# Editing a minibinder against an actinomycete SRPBCC family protein

A single isoleucine stands out on this SRPBCC family protein from Actinomycetes: it sits on a target helix, and both helices of the starting 76-residue minibinder closed around it. Nearby, a binder strand paired with the edge of a target sheet.

Target sequence: MVRMASAIKMLIRGSAGTAVIAATVAALGKLRTTHLITVTRQTTAEPEHIWPLWEDVPARVRWDDGLDWIRLDEGPFALGATGHVKLKGQSAVRFEIIECDPMRRYTDRFFLPGGTFMDWEHTIEDRGDGTREVTFKVVVKGPTALVLTPIMKKILGGALPETVDRLVSLAEETAKAGRG

Starting binder: NKDDPNRVELDGNDGVSVDDEELDLIEEILEPLAPYFARQVAASESSGVSAAYRAELIALDNFVQDNLAYLRRSKQ

Modelled complex:
């Protein structure tokens, strides 16, 4: 393992080796969609208390500590809406709502350098027992996808479960306040 | 445990692990790309390339810089 890693590092440091590896990584990232992470949480909150937390796009900073800011630029929160997001420690990027079925699911597509996109799929599914599952699923595809994959898995593996927990907790708190 | 409604899946598994060797490899790939994209951005100021092309070079330069910074911080 250590010898193989050292050999790979030596190949990368060569100019020609760097170009070949970069081109191969880019081509492989374009061939198929790569799954990064899926986080699922059960909640007693009803969809009418979950969905508004996604729909109020600028207010997402209340439950998503990874954001500096996020905003819609064009259109209401619906299929085809566009906007920008600034994650902490990164440059701002554009996104589009490419799927939106109110109270059930929506997907943000983030446009990353090199023609790569990262899709964040969100669902609310009824469990049939008075609870719902909320799911965040993140995938990536494109020339920079394979460079991003281990980096984003580390970032999201550390942060996304807690983010979804905060979303669910806020939805449940809102539901309780509405009842009484 | 796929019956557990409170789960995290990386690569379709419930486990959460990123190999440090994978992160080191990504850093090694990005290190030579940093000066490359910096040179391409600088050259684009005088080369007559389109605004869209120059914007993409800047975005790739930022991508490399941002991810190198993250990788270096993550070792502290």
């Amino acid at each position: 393992m250590v010898r193989m890693a050292s050999a790979i590092k030596m190949l990368i440091r060569g100019s020609a080796g760097t170009a070949v590896i970069a081109a191969t990584v880019a081509a492989l990232g374009k061939l198929r969609t790569t799954h990064l992470i899926t986080v699922t949480r059960q909640t007693t909150a009803e969809p009418e208390h979950i969905w508004p937390l996604w729909e109020d796009v600028p207010a997402r900073v209340r439950w998503d500590d990874g954001l500096d800011w996020i905003r819609l630029d064009e259109g209401p929160f619906a299929l085809g809406a566009t906007g920008h997001v600034k994650l902490k420690g990164q440059s701002a990027v554009r996104f589009e709502i490419i799927e939106c079925d109110p109270m059930r699911r929506y997907t943000d597509r983030f446009f990353l350098p090199g023609g790569t996109f990262m899709d964040w799929e969100h669902t609310i599914e009824d469990r049939g027992d008075g609870t719902r599952e909320v799911t965040f699923k993140v995938v990536v595809k494109g020339p920079t996808a394979l460079v991003l994959t281990p980096i984003m898995k580390k970032i999201l593996g550390g942060a996304l479960p807690e983010t979804v927990d905060r979303l669910v907790s806020l939805a449940e708190e809102t539901a309780k306040a509405g009842r009484g | 445990n796929k019956d557990d409604p409170n789960r995290v899946e990386l690569d379709g598994n419930d486990g959460v692990s990123v190999d440090d060797e994978e992160l080191d490899l990504i850093e090694e790939i990005l290190e030579p790309l940093a000066p490359y994209f910096a040179r391409q951005v600088a050259a684009s100021e005088s080369s007559g390339v389109s605004a869209a092309y120059r914007a993409e070079l800047i975005a790739l330069d930022n991508f490399v810089q941002d991810n190198l910074a993250y990788l270096r911080r993550s070792k502290q």

That isoleucine is target Ile151. All complexes here were modeled, and every binding outcome is a prediction from those models, not a measurement. Edits always refer to the binder, and each variant was compared with its parent, the best design up to then.

## p.Glu9Asp + p.Phe63Ser + p.Leu71Met

Strand residue Glu9 paired its backbone with target Thr38. In helix 2, Phe63 lay against target Pro113, Thr144, Val147 and Leu148, and Leu71 against Ile151. Predicted affinity decreased sharply, and no reliable complex emerged. Serine probably left the ring's hydrophobic patch uncovered, though the other edits may have contributed.

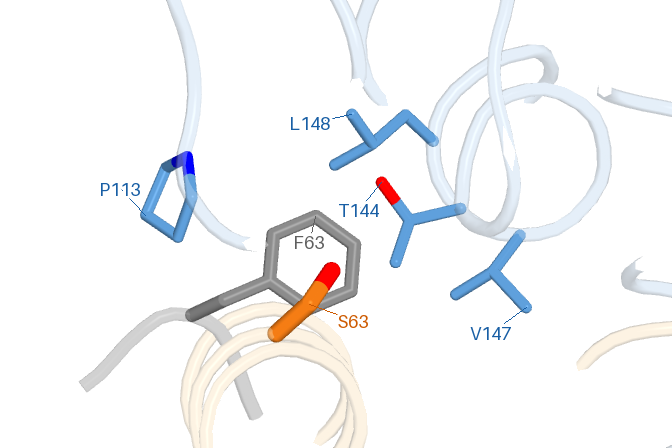
p.Phe63Ser beside target Pro113, Thr144, Val147 and Leu148, with the old side chain gray, the new one orange and target residues blue. Each close-up shows one of several predicted models, with close polar atoms joined by dashes; only those that persist from model to model count as bonds in the text.

## p.Asp11Gly + p.Val18Ser + p.Asn67Gln

Loop residue Asp11 hydrogen-bonded to target His35 and formed a salt bridge with Lys153. Val18, also in a loop, touched target Pro150, Lys153 and Lys154, while Asn67 in helix 2 met Ile151. Predicted affinity increased, making this the new parent. Gly11 made backbone hydrogen bonds to target Leu36 and Lys153, Ser18 made no lasting contact, and Gln67 stayed on Ile151. Glycine's flexibility may have extended the strand pairing, but its share was not isolated.

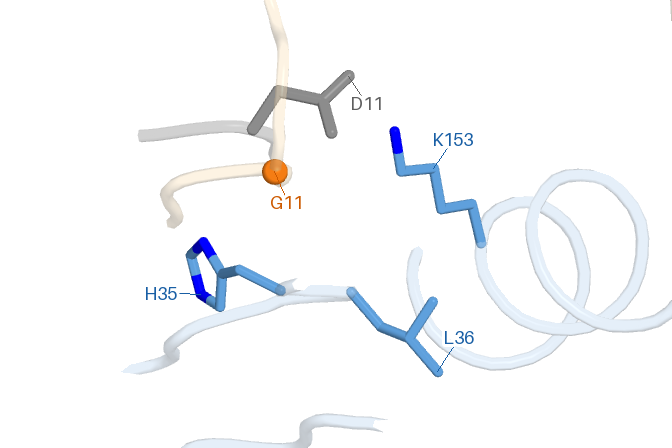
p.Asp11Gly with target His35, Leu36 and Lys153.

## p.Glu9Tyr + p.Glu22Arg

Glu9 paired with target Thr38, and Glu22 in helix 1 grazed Pro150. This variant was a poorer predicted binder. Tyr9 kept the pairing and reached target His35, but Arg22 lay near Lys153, and binder Pro5 lost target Arg127. Repulsion between the arginine and lysine was a plausible cause.

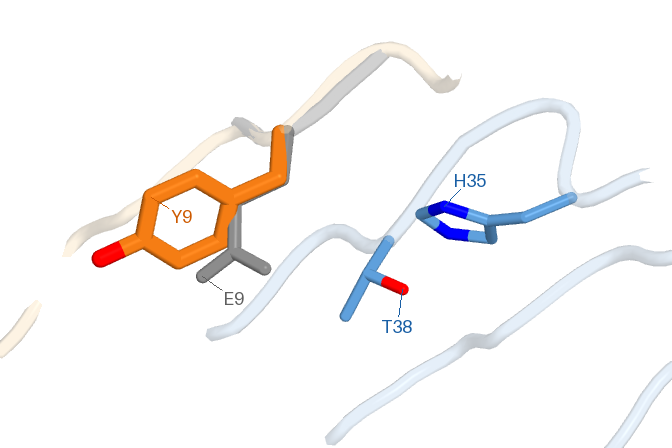
p.Glu9Tyr with target His35 and Thr38.

## p.Pro5Tyr + p.Glu9Ile + p.Gln67Tyr

Loop residue Pro5 rested on target Gln42 and Arg127, Glu9 paired with Thr38, and Gln67 touched Ile151. The predicted effect was strongly negative. Without a dependable pose, crowding by the tyrosines remained only a guess.

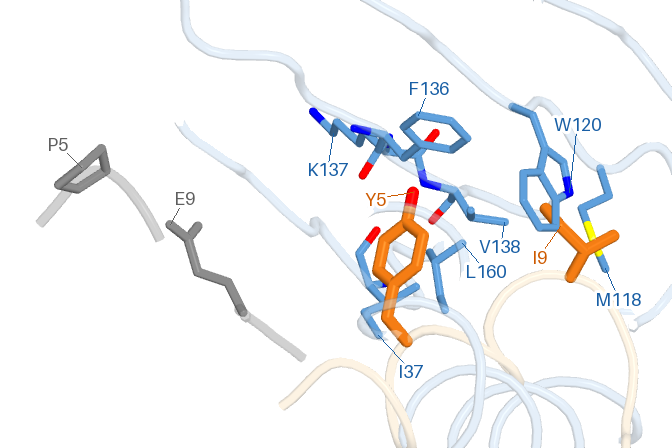
p.Pro5Tyr and p.Glu9Ile overlaid on the parent's pose, with target residues including Ile37, Met118, Trp120 and Phe136.

## p.Ser18Val

Ser18 had no persistent target contact. Restoring valine left predicted affinity essentially unchanged, and the parent stayed. Val18 regained target Pro150 and Lys153, apparently to little benefit, which suggested that the earlier gain came from position 11, position 67 or both.

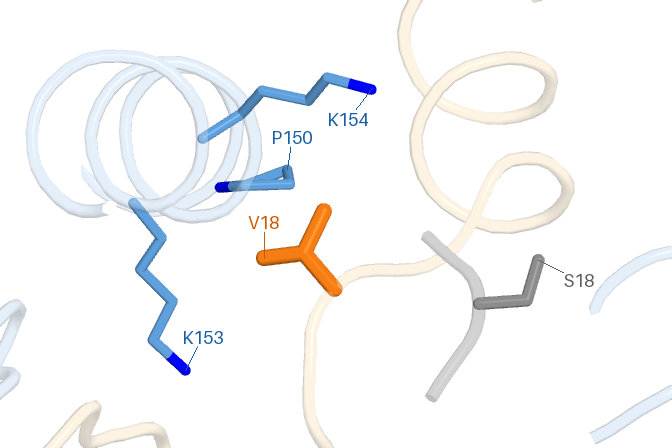
p.Ser18Val with target Pro150, Lys153 and Lys154, the parent overlaid on the new pose.

## p.Pro32His

Pro32 in helix 1 leaned on target Ile12. The substitution gave a better predicted binder and was carried forward. His32 still touched Ile12, while binder Leu25 gained target Ala5 and Lys9, and binder Glu28 gained Ile12. Proline lacks the amide hydrogen needed for helical bonding, so removing it may have let helix 1 settle against the target.

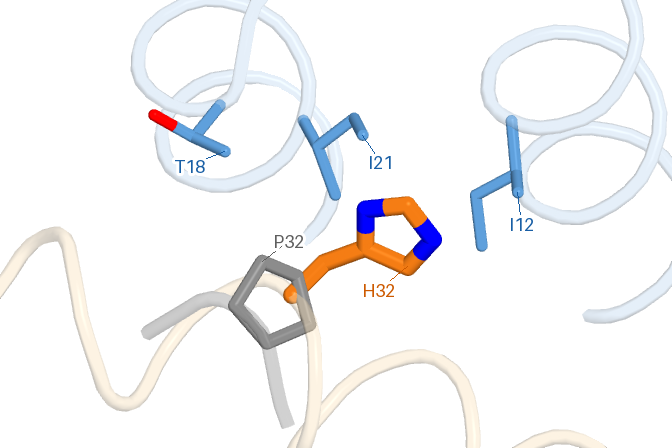
p.Pro32His with target Ile12, Thr18 and Ile21.

## p.Leu30Phe + p.Arg39Asn

In helix 1, Leu30 contacted target Val147 and Arg39 brushed Thr18. Predicted affinity fell steeply, and the binder could not be placed with confidence. The ring may have been too bulky for the leucine's space, but it was not tested alone.

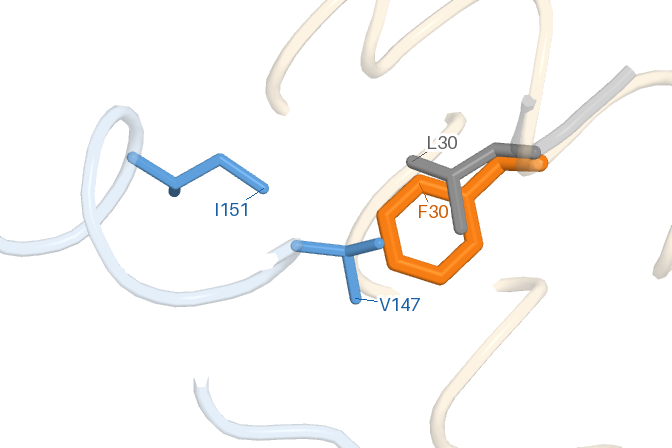
p.Leu30Phe with target Val147 and Ile151.

## p.Val49Ala

Loop residue Val49 made no regular contact with the target. The predicted effect was neutral, and the edit was not kept. Ala49 stayed clear too, as suits a position outside the interface.

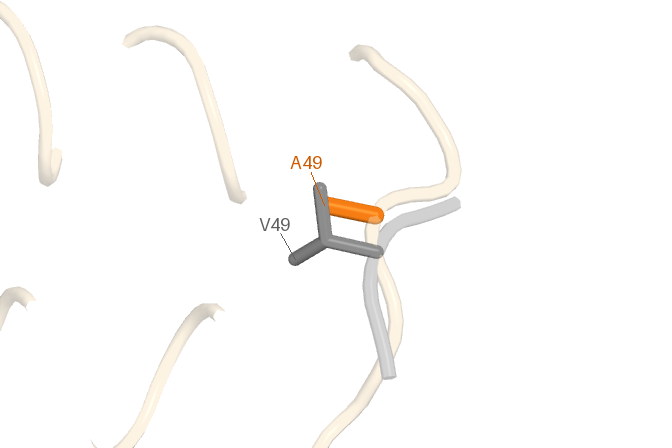
p.Val49Ala, with no target residue near enough to draw.

## p.Glu28Met + p.Gln67Ile

In this parent, Glu28 of helix 1 touched target Ile12 and formed a salt bridge with Arg13. Gln67 hydrogen-bonded to target Gln90 and lay on Ile151. The variant was a much poorer predicted binder, with no trustworthy pose. Neither hydrophobic replacement could make those polar interactions, which may explain the loss.

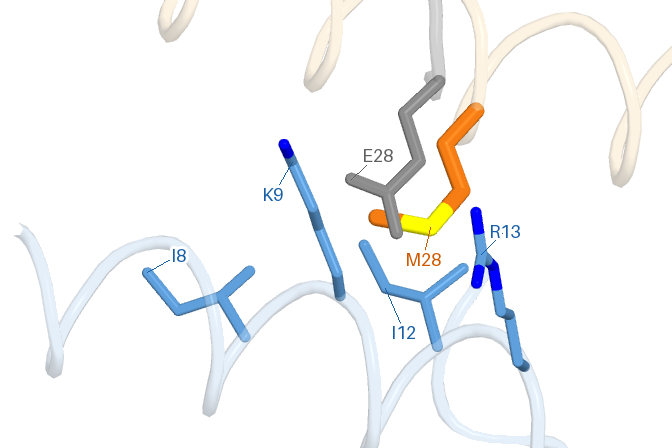
p.Glu28Met with target Ile8, Lys9, Ile12 and Arg13.

## p.Ser18Phe

Ser18 again offered the target no stable contact. With phenylalanine there, predicted affinity decreased. The ring reached target Lys153 and Lys154, so added contact did not help. Since serine and valine were both tolerated, its bulk may have disturbed the loop.

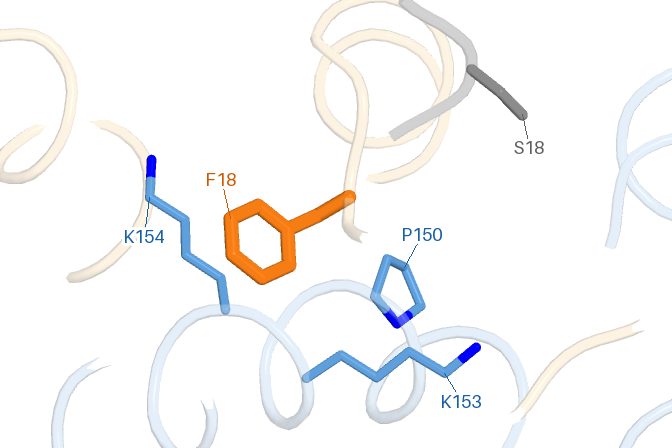
p.Ser18Phe with target Pro150, Lys153 and Lys154, the parent overlaid on the new pose.

## p.Leu30Phe + p.Tyr36Val

Leu30 sat on target Val147, and Tyr36, further along helix 1, covered Thr18, Ala19 and Ala22. The predicted effect was heavily negative. Phe30 touched Val147 and Ile151, but Val36 no longer held the target. Binder Leu33 lost Ala22, and binder Phe63 lost Thr144 and Val147. The new ring may have displaced Phe63, while valine seemed too short to replace tyrosine.

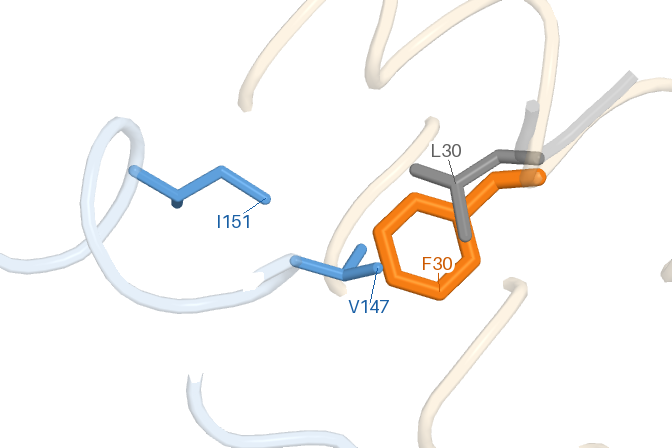
p.Leu30Phe with target Val147 and Ile151.

## p.Asn62Gln + p.Phe63Trp

In helix 2, Asn62 had no steady partner, whereas Phe63 occupied the patch of target Pro113, Thr144, Val147 and Leu148. Predicted affinity dropped. Gln62 only skimmed target Ser91, and Trp63 met the same residues as phenylalanine, so the contacts did not explain the result.

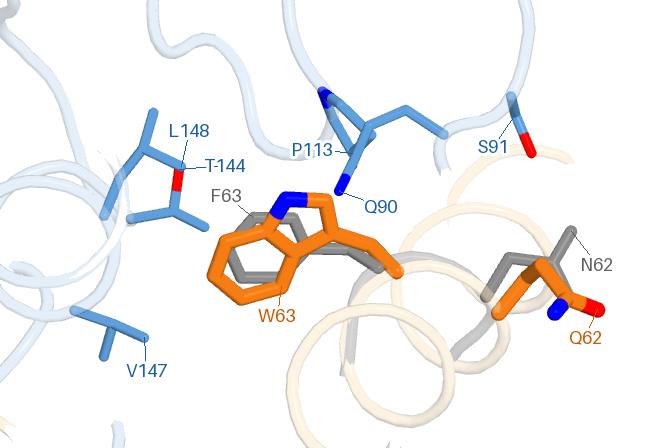
p.Phe63Trp and p.Asn62Gln with target Gln90, Ser91, Pro113, Thr144, Val147 and Leu148.

## p.Leu23Tyr + p.Glu56Leu + p.Leu60Ala

Leu23 in helix 1 touched target Pro150 and Ile151. In helix 2, Glu56 hydrogen-bonded to the backbone of target Gly114, and Leu60 covered Pro113 and Gly114. A far poorer predicted binder resulted, lacking a credible pose. Leucine cannot make that side-chain bond and alanine covers less surface, so helix 2 may have lost its hold, although Tyr23 could also have interfered.

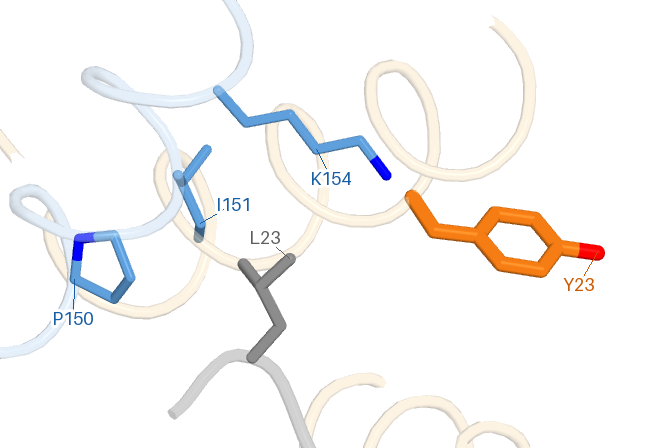
p.Leu23Tyr overlaid on the parent's pose, with target Pro150, Ile151 and Lys154.

## p.Gly11Asp + p.His32Val

Gly11 made backbone hydrogen bonds to target Leu36 and Lys153, and His32 touched Ile12. Predicted affinity held about level, so the parent remained. Asp11 bonded to target His35 instead, and Val32 contacted Ile12, Thr18 and Ile21. Binder Leu10 gained Lys153, while binder Glu28 lost Ile12. The edits may have offset each other, or perhaps position 32 mainly needed to be free of proline.

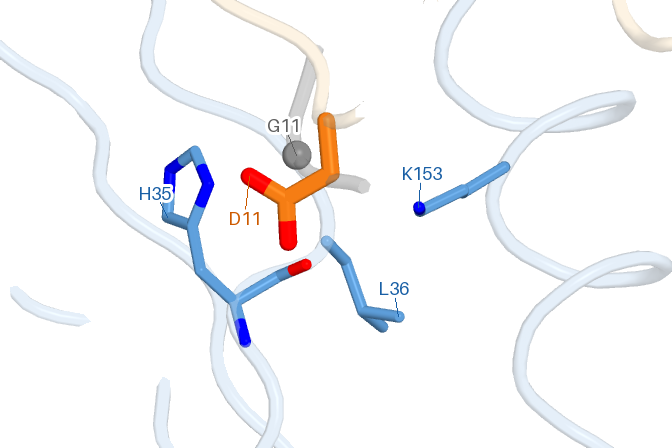
p.Gly11Asp with target His35, Leu36 and Lys153.

## p.Leu23Glu

Leu23 lay over target Pro150 and Ile151. The predicted effect of glutamate was negative. Glu23 formed a salt bridge with target Lys154 in place of that packing; binder Ile29 gained Val25, and binder Ala59 lost Pro113. An exposed ion pair was probably poor compensation for hydrophobic cover.

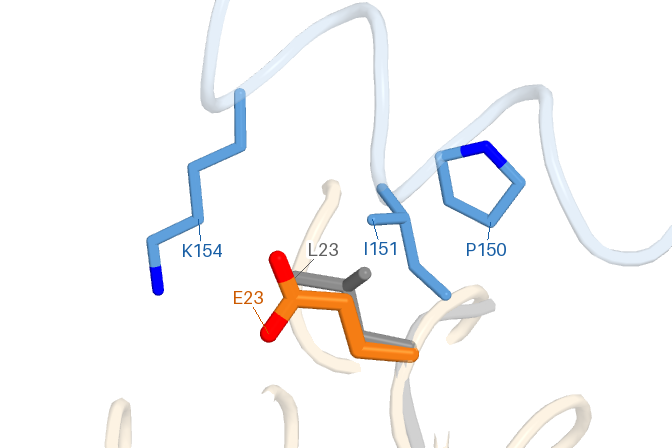
p.Leu23Glu with target Pro150, Ile151 and Lys154.

## p.Val8Thr + p.Asn13Asp + p.Leu30His

Strand residue Val8 nestled against target Ile37, Val39 and Pro161, loop residue Asn13 had no regular partner, and Leu30 touched Val147. Predicted affinity decreased greatly, leaving no convincing complex. Polar groups at the hydrophobic positions 8 and 30 were the likeliest cause.

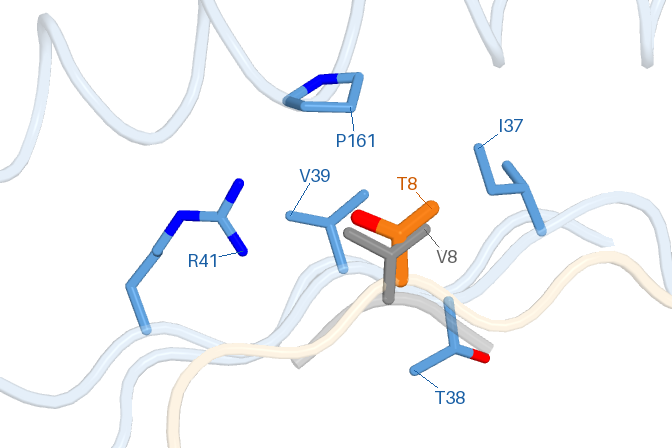
p.Val8Thr with target Ile37, Thr38, Val39, Arg41 and Pro161.

## p.Ile26Leu + p.Glu28Ala

Ile26 in helix 1 contacted target Val147, Pro150 and Ile151, while Glu28 engaged Ile12 and Arg13. The pair made a much poorer predicted binder. Leu26 kept the same partners, but Ala28 had none. Binder Leu23, His32 and Ala59 lost target Ile151, Ile12 and Pro113, respectively. Losing the salt bridge, or changing the branching at 26, may have shifted the helices.

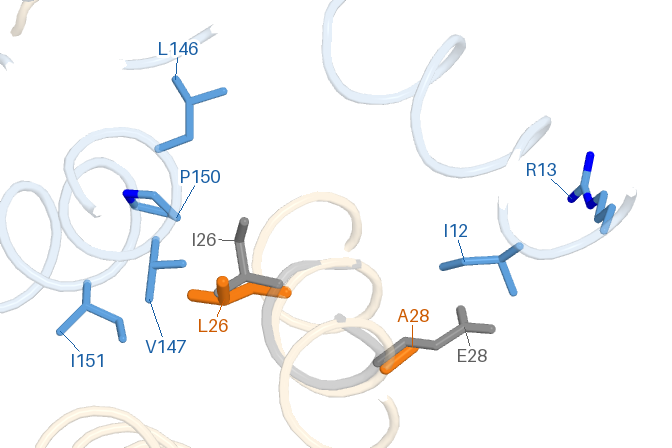
p.Ile26Leu and p.Glu28Ala with target Ile12, Arg13, Leu146, Val147, Pro150 and Ile151.

## p.Leu10Ile + p.Ile26Thr

Strand residue Leu10 touched target Ile37, and Ile26 lay on Val147, Pro150 and Ile151. The predicted effect was positive, and both edits were kept. Ile10 added target Lys153, Thr26 retained Val147 and Ile151, and binder Ile29 gained Val147. Beta-branched isoleucine suits a strand, and the smaller threonine may have let helix 1 approach more closely, but neither was tested alone.

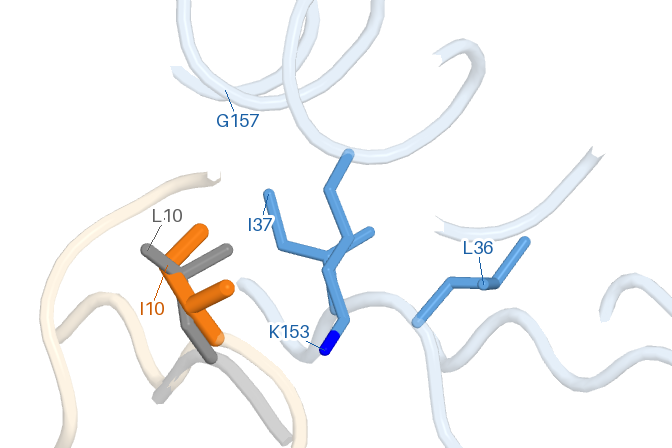
p.Leu10Ile with target Leu36, Ile37, Lys153 and Gly157.

## The resulting design

That last variant was the best overall and a far better predicted binder than the start, with a confidently modeled interface. It carried p.Leu10Ile + p.Asp11Gly + p.Val18Ser + p.Ile26Thr + p.Pro32His + p.Asn67Gln.

Final binder: NKDDPNRVEIGGNDGVSSDDEELDLTEEILEHLAPYFARQVAASESSGVSAAYRAELIALDNFVQDQLAYLRRSKQ

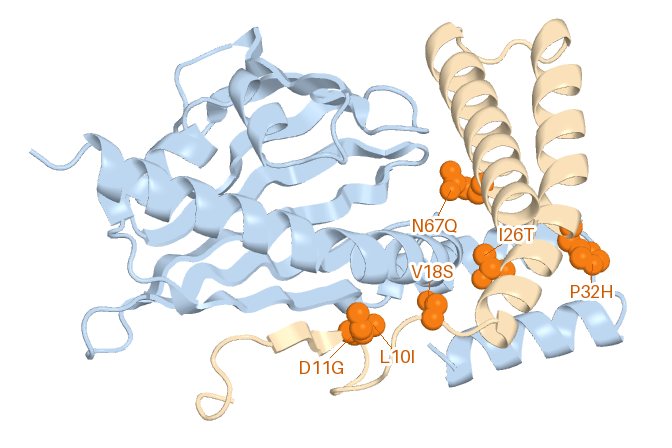
The final complex, target pale blue and binder pale orange, with side chains that differ from the start as orange spheres.

## What this target wants

The predictions favored hydrophobic cover around target Val147, Pro150 and Ile151, supplied by binder Leu23, Leu30, Phe63, Tyr70 and Leu71, with a compact, beta-branched residue at 26. Along target Leu36 to Thr40, they favored backbone pairing, with branched hydrophobic side chains at binder positions 8 and 10.

Around that core, the best models kept binder Glu28 and a non-proline residue at 32 near target Ile12, Tyr36 over target Thr18 to Ala22, Glu56 and Leu60 by target Pro113 and Gly114, and polar Gln67 beside Ile151. Much of this evidence came from combined edits, so individual requirements remained tentative.

Single edits argued against glutamate at binder position 23 and phenylalanine at 18. Less directly, the predictions disfavored rings at 30, replacing Phe63, removing Glu28 and placing a positive charge near target Lys153.